# Reshaping a helical minibinder against an SseB N-terminal domain

The target was an SseB protein N-terminal domain-containing protein from Microterricola, possibly just one domain of it, and the binder had 76 residues. All structures and outcomes here were computed rather than measured, with each change judged by its predicted interface.

Target sequence: MSAARPATALERAIARAQQGSISPVTLLWTLSASEIVLLGMEKPPAGALPSSPFLLEDGAKTLLALFTHEDRAQPFLEANPATAPVSGMTVLTRLPDGLGIIVNPGSRLGCEIPAASISEFVEELLSTVIEGSDHAARADAHAVGLRPRIASPCTAQLV

Starting binder: METLRRLLDKYEAEVEESGDDEDRLLYAIFKDIFQFLELYEEDDDDDDEDFRRVRDRLMEYIRAALDARRRRRRRR

In silico complex, binder last:
Amino acid sequence: MSAARPATALERAIARAQQGSISPVTLLWTLSASEIVLLGMEKPPAGALPSSPFLLEDGAKTLLALFTHEDRAQPFLEANPATAPVSGMTVLTRLPDGLGIIVNPGSRLGCEIPAASISEFVEELLSTVIEGSDHAARADAHAVGLRPRIASPCTAQLV
Amino acid sequence: METLRRLLDKYEAEVEESGDDEDRLLYAIFKDIFQFLELYEEDDDDDDEDFRRVRDRLMEYIRAALDARRRRRRRR
Repeated sequence: MSAARPATALERAIARAQQGSISPVTLLWTLSASEIVLLGMEKPPAGALPSSPFLLEDGAKTLLALFTHEDRAQPFLEANPATAPVSGMTVLTRLPDGLGIIVNPGSRLGCEIPAASISEFVEELLSTVIEGSDHAARADAHAVGLRPRIASPCTAQLV
Repeated sequence: METLRRLLDKYEAEVEESGDDEDRLLYAIFKDIFQFLELYEEDDDDDDEDFRRVRDRLMEYIRAALDARRRRRRRR
């Protein structure tokens, strides 16, 4: 009857971003706070990224596939049998340069995040969180102010 | 959510006093996040555990960022 309903906070953020109701930056913050699923060929150590992760190639760009929960990964498990639950923060902070992200490929509740947008988010905004958390005890650690370049709009190209 | 609202109200006052463009941008971002969270707080049949976890982590991240900005503002 109806389209798939959002099942997680991240899926709700994706739906809102598709409607233009929240900013792409809000979507990225929500991703950073979310638990997500990666796929690969071999199960990694707990909390680590898979060594052979499920990637999608679209012309010149390569995208790391993430899933908001295991049900979204179901169509891809036969070819990528290892699941790895990880935090979005870990993915965003450890993502190799030049890699974009595709969330829930093939789903109406999916979106693509360009590599440049991830780099800007991590460099300008997320580093403030790391610096202000339990990891960052240094006062005056950086004189560099927050000058976030607005991330590219979230694209929901894969529906 | 009341704790985050109080933090944002306090930060808004600090931003108005300072006039710092970076603080204005950061406030706008966090306000947008707060409004997003408010929408899903009102939907009681949500999958509450995942939402609560995400909400709590976002609140933690926002507090950490604001504390770091406050420490820098106290320095000359």

The starting design lay against the target with its second and third helices. From helix 2, I29, F30 and I33 covered a patch around the target's V25, T26 and W29, while F36 sat among target residues R12, A13, R16, I22 and T26. The binder's D32 hydrogen-bonded to the target's S23 and T26. From helix 3, V54, L58 and Y61 lined the target's A33, with the last two also reaching W29, and R57 formed a salt bridge with the target's E35.

Each trial made replacements in the binder that had fared best so far, called the reference.

Trial 1. With L25R and A68R, predicted binding came out stronger than for the starting design. Both original side chains had only grazed the target. On helix 2, R25 now formed a salt bridge with the target's E124, and on helix 3, R68 paired with the target's E131 and hydrogen-bonded to the S127 backbone. Long, positive side chains plausibly suited this acidic edge, though their separate contributions were unknown. This design became the reference.

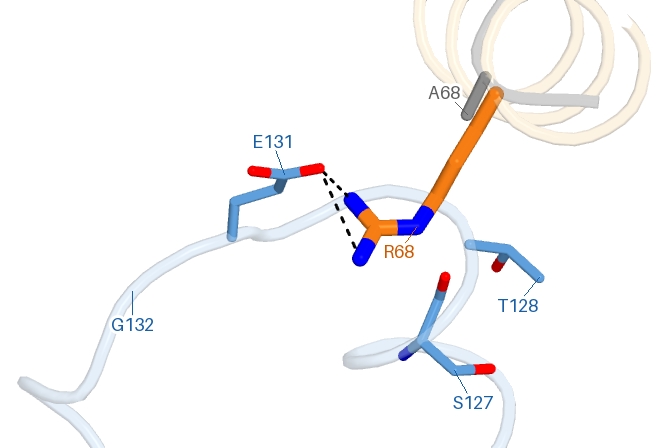
A68R beside the target's S127, T128, E131 and G132, with the old side chain gray, the new one orange and target residues blue. In every panel, a dashed line is a polar contact in that particular model; the text counts only contacts that most of the models share.

Trial 2. Adding R25H, A64Q and R68S made no appreciable difference to expected binding. Both new salt bridges disappeared, while Q64 on helix 3 settled against the target's V129 and the binder's D45 paired with the target's R12. Those gains may have offset the losses, or the bridges may have mattered less than they appeared to. The reference stayed.

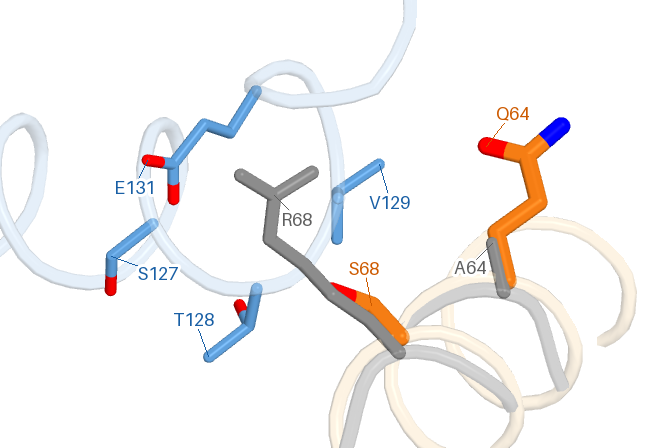
R68S and A64Q with the target's S127, T128, V129 and E131.

Trial 3. As far as predicted binding went, D32N with L58A was detrimental. N32 rested on the target's T26 without the aspartate's hydrogen bonds. A58 no longer reached the target's W29, T30 and A33, and the neighboring binder residue R57 lost its salt bridge. Thinner polar contact, a gap in the nonpolar packing, or both could explain the decline. Neither replacement was kept.

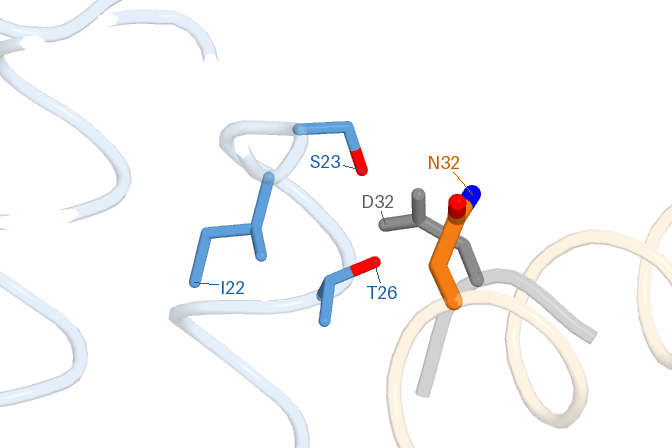
D32N with the target's I22, S23 and T26.

Trial 4. As for D32E, I33R and R68D, the binder ended up binding worse in the model. E32 lost the hydrogen bonds to the target's S23 and T26, and D68 put a negative charge beside the target's E131, where repulsion was likely. R33 still touched the target's W29 and paired with E124, but the binder's R25 lost that same partner, so one bridge merely replaced another. The reference stood.

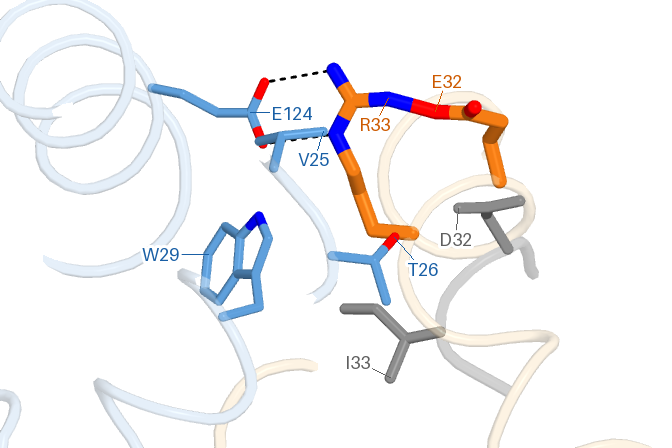
I33R and D32E near the target's V25, T26, W29 and E124, with the old binder laid onto the new pose.

Trial 5. I33S and R57P left the binder's computed hold on the target far looser. S33 hydrogen-bonded to the target's T26 and W29, but offered little of the nonpolar surface isoleucine had pressed against them. P57 gave up arginine's bonds to the target's E35 and A33 backbone. Proline also lacks the backbone NH that a helix uses for hydrogen bonding, so it may have strained helix 3. Both were dropped.

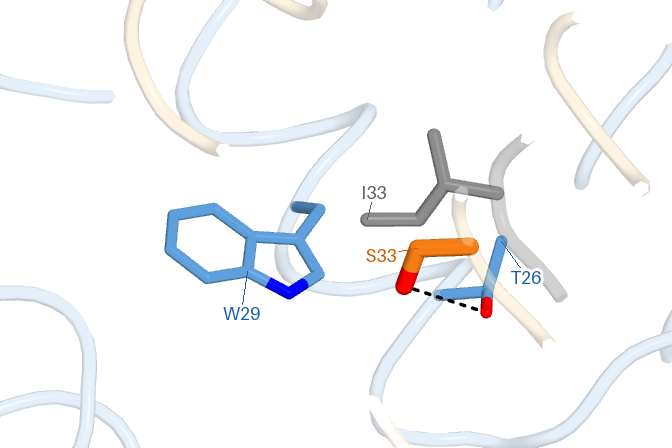
I33S with the target's T26 and W29.

Trial 6. R25Y, I33F and D50I left the design a much weaker predicted binder. Y25 lost the bridge to the target's E124, and I50, on helix 3, kept touching the target's T8 but lost the hydrogen bond to the A9 backbone. F33 moved off the target's T26 and lay on W29, T30 and A33 as the pose shifted. The ring may have been too bulky for isoleucine's slot, although the other replacements could also be responsible. The reference was unchanged.

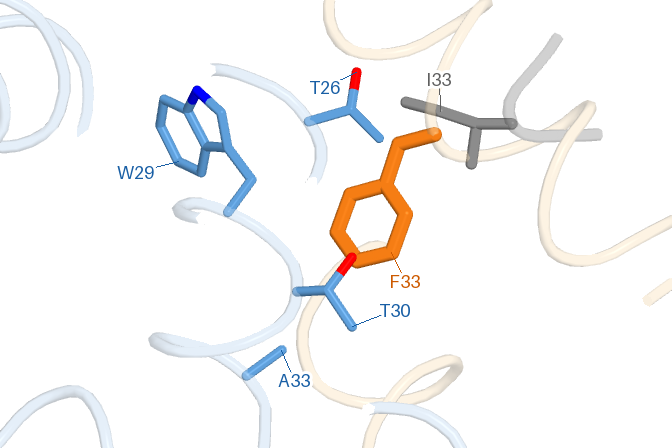
I33F with the target's T26, W29, T30 and A33.

Trial 7. With Y40W, L58N and Y61R, modelled binding came out far weaker than for the reference. W40 stayed against the target's A9 and R12 and reached T30, but lost tyrosine's hydrogen bonds. N58 kept only the target's W29 as a partner, while R61 bonded to the target's S32 but abandoned W29, M89 and V129. Putting two polar side chains on this largely nonpolar surface was probably costly. None was retained.

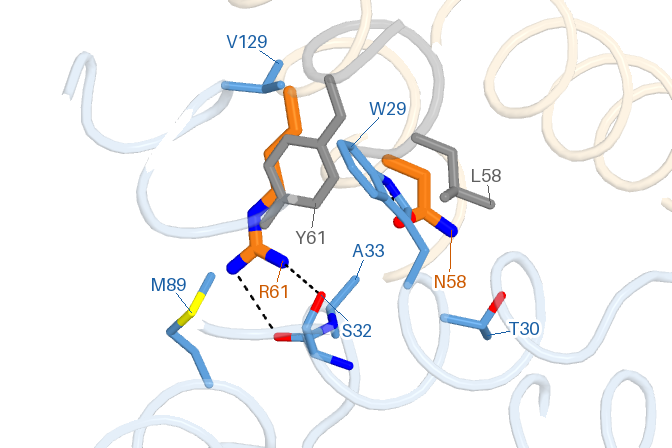
Y61R and L58N with the target's W29, T30, S32, A33, M89 and V129.

Trial 8. Adding L26K and D32S made expected binding weaker. On helix 2, K26 gained contact with the target's E124 and a hydrogen bond to T128, where leucine had hardly touched. The short S32, however, lost the bonds to the target's S23 and T26, and the binder's F36 slipped off I22 and T26. That stretch of the helix seemed less well seated, and the reference stayed.

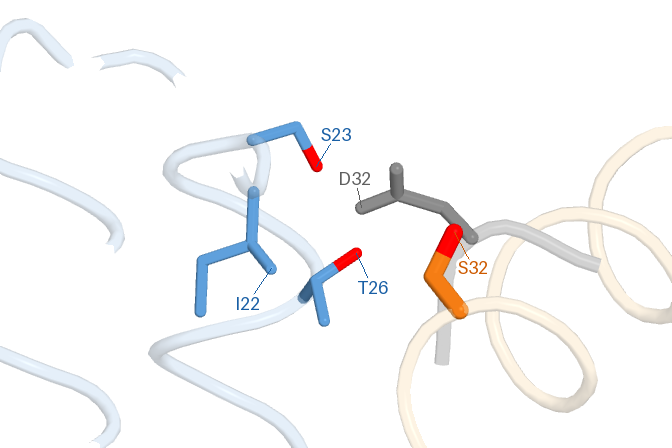
D32S with the target's I22, S23 and T26.

Trial 9. For predicted binding, I33K with F36Q was strongly detrimental. K33 kept the target's W29 but lost T26. Q36 left the site phenylalanine had filled beside the target's R12, A13 and R16, hydrogen-bonding instead to S23 and T26, and the pose moved. The new polar contacts apparently could not replace the packing of two hydrophobic side chains. Both were discarded.

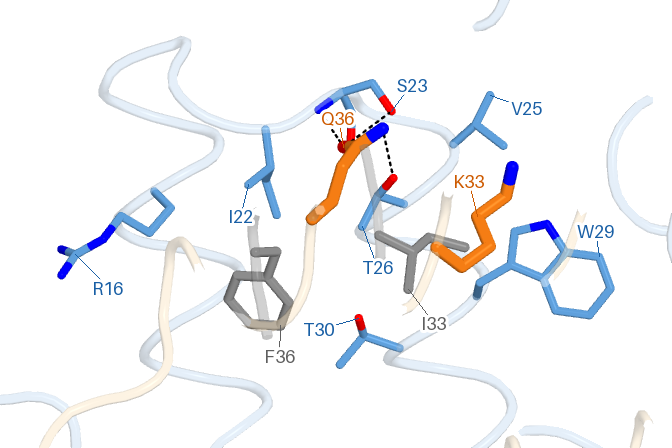
F36Q and I33K with target residues including R16, I22, S23, T26 and W29.

Trial 10. As for V54A and L58K, the binder fared far worse in the prediction. V54 had rested on the target's A9 and A33, and L58 on W29, T30 and A33. The variant could not be placed reliably, so its contacts were unknown. Shrinking one side chain and charging its neighbor plausibly spoiled the nonpolar face of helix 3. The reference stood.

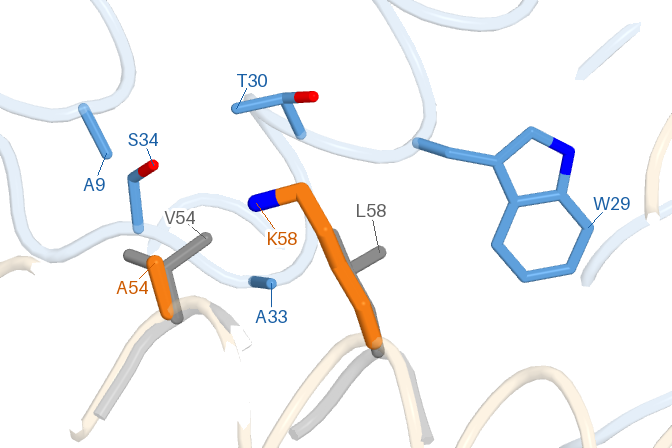
L58K and V54A near the target's A9, W29, T30, A33 and S34, with the variant laid onto the earlier design's pose.

Trial 11. L26E, F30V and L58F left the modelled hold on the target much looser. None of the new side chains made lasting contact, whereas F30 and L58 had both leaned on the target's W29. The binder's Y61 also lost the target's A33 and M89. All the residues exchanged at 30 and 58 were hydrophobic, suggesting that shape mattered too, though E26 may have contributed by bringing an acid near the target's E124. Nothing was kept.

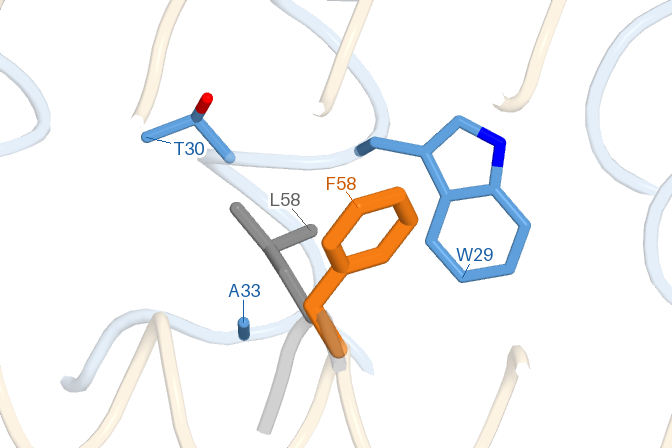
L58F with the target's W29, T30 and A33.

Trial 12. L39E, D43E and R53M left the design a stronger predicted binder. Near the end of helix 2, E39 formed a salt bridge with the target's R16, which leucine had only brushed, and E43 paired with R12 where aspartate had paired with R16. Each arginine thus had a glutamate partner, a likely advantage. On helix 3, M53 lay against the target's E35, where arginine had made no stable contact. The pose shifted, bringing the binder's L26 onto the target's W29 and breaking the hydrogen bonds of the binder's D32. All three replacements entered the new reference.

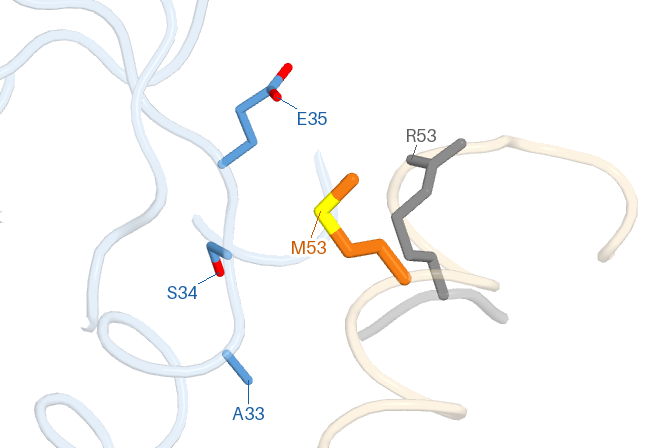
R53M with the target's A33, S34 and E35.

Trial 13. With D9A and V15A, computed binding came out weaker than for the reference. Both positions lay on helix 1 and had no persistent target contact before or after. The pose nevertheless shifted, and the binder's L26 left the target's W29 and E124. Direct contacts did not explain this, though an effect on the binder's own fold was possible. Neither was kept.

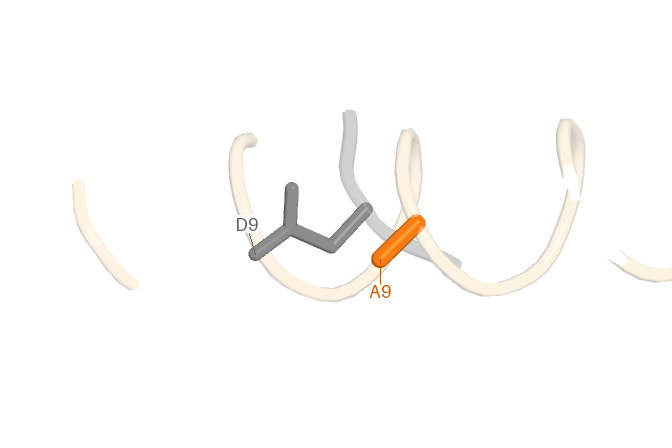
D9A, with the old binder laid onto the new pose and no target residue close enough to draw.

Trial 14. Adding D32Y, F36Y and Y40T made expected binding far weaker. Position 32 remained marginal. Y36 gained a hydrogen bond to the target's T30 but lost A9 and R12, and the smaller T40 kept R12 but also lost A9. Uncovering this part of the target helix may have outweighed the new bond. The reference stayed.

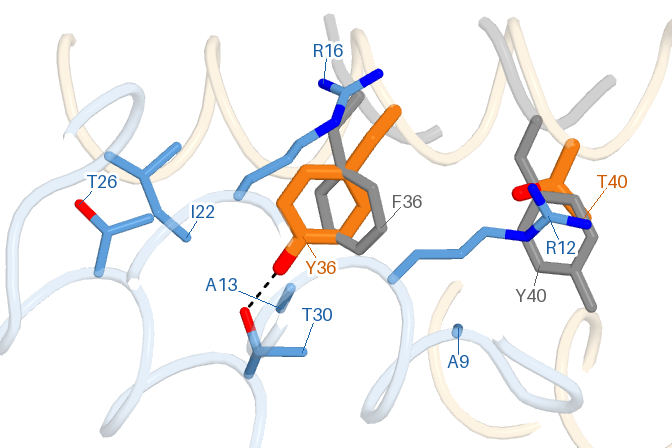
F36Y and Y40T with target residues including A9, R12, A13, R16 and T30.

Trial 15. In terms of predicted binding, D32H with R57S was detrimental. H32 only skimmed the target's T26, as aspartate did in this reference. S57 stayed on the target's A33 and bonded to its backbone, but no longer reached M89. Losing arginine's length was a possible cause, though the contact changes were modest. Both were dropped.

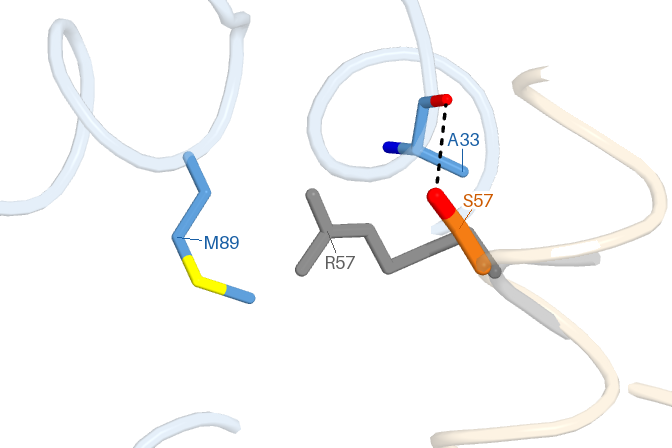
R57S with the target's A33 and M89.

Trial 16. As for L26H, I29H and R71K, the binder ended up with weaker modelled binding. H26 left the target's W29 to hydrogen-bond with E124 and T128. H29 stayed on the target's V25 and W29 but traded packing on T26 for a hydrogen bond, while K71, on helix 3, lost touch with the target's E131. Polar rings probably suited the tryptophan patch less well than leucine and isoleucine. The reference stood.

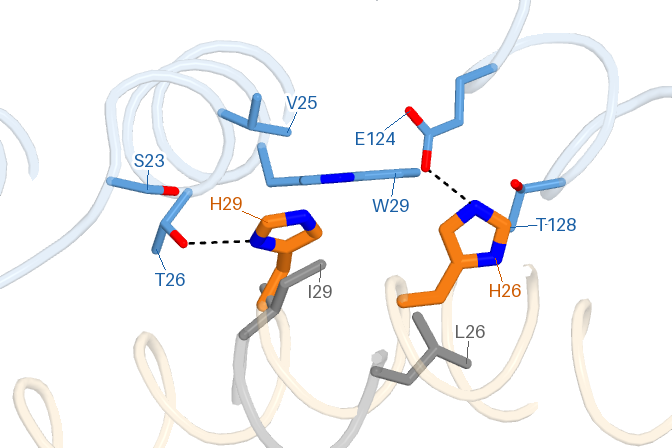
I29H and L26H with target residues including V25, T26, W29, E124 and T128.

Trial 17. F30L and I33K left the predicted hold far looser. Both original residues had pressed on the target's W29, with I33 also covering T26, and the variant had no trustworthy placement. Losing an aromatic ring while adding a charge to this patch was a plausible cause, consistent with the earlier trials at both positions. Neither was retained.

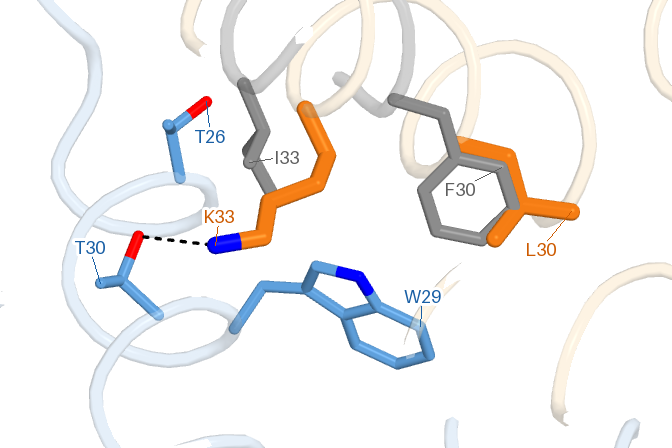
I33K and F30L with the target's T26, W29 and T30.

Trial 18. K10A and D44V left the design a stronger binder in the prediction. Position 10, on helix 1, had no stable target contact either way, and V44, in a loop, gave up aspartate's salt bridge with the target's R12. Elsewhere, the binder's V54 gained the target's A9, and Y61 gained S32 and A33. Helix 3 may have seated better, but contacts at the replaced positions did not explain the improvement. Both were kept.

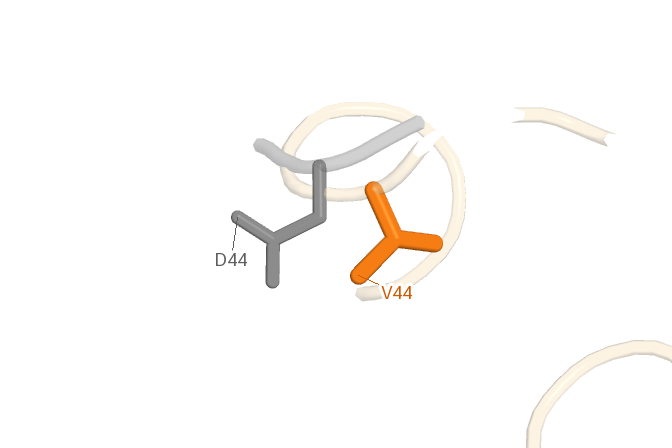
D44V, with the old binder laid onto the new pose and no target residue near enough to draw.

That design was the best overall, with a confidently modelled interface and far better predicted binding than the start. It carried K10A, L25R, L39E, D43E, D44V, R53M and A68R.

Final binder: METLRRLLDAYEAEVEESGDDEDRRLYAIFKDIFQFLEEYEEEVDDDDEDFRMVRDRLMEYIRAALDRRRRRRRRR

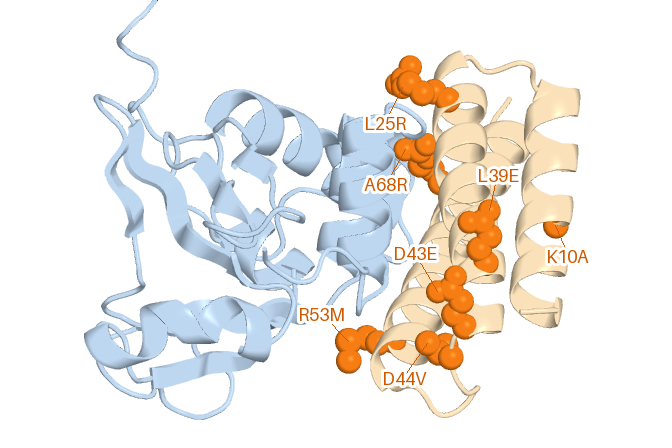
The final complex, with the target pale blue, the binder pale orange and side chains that differ from the start shown as orange spheres.

Replacements always came in groups, so the preferences of single positions remain inferences. The predictions favored a hydrophobic center over the target's V25, T26 and W29, supplied by binder residues L26, I29, F30 and I33. They also favored aromatic rings at binder positions 36 and 40, phenylalanine and tyrosine respectively, along the target helix bearing A9 to R16. On helix 3, V54 covered the target's A9 and A33, and Y61 spanned W29, M89 and V129. Leucine at 58 was worth keeping too: it was not among the final contacts, but every variant replacing it fared worse.

At the edges, the predictions favored glutamates at binder positions 39 and 43 facing the target's R16 and R12, with long side chains at 53 and 57 near its E35 and A33. Arginines at 25 and 68 suited the side bearing the target's E124 and E131, though their salt bridges did not persist in the final model. The changes to avoid were polar or charged residues in the hydrophobic center, size changes at 30, 33 and 58, proline within helix 3, and an acid facing the target's E131. Extra hydrogen bonds repeatedly failed to rescue designs that had given up nonpolar packing.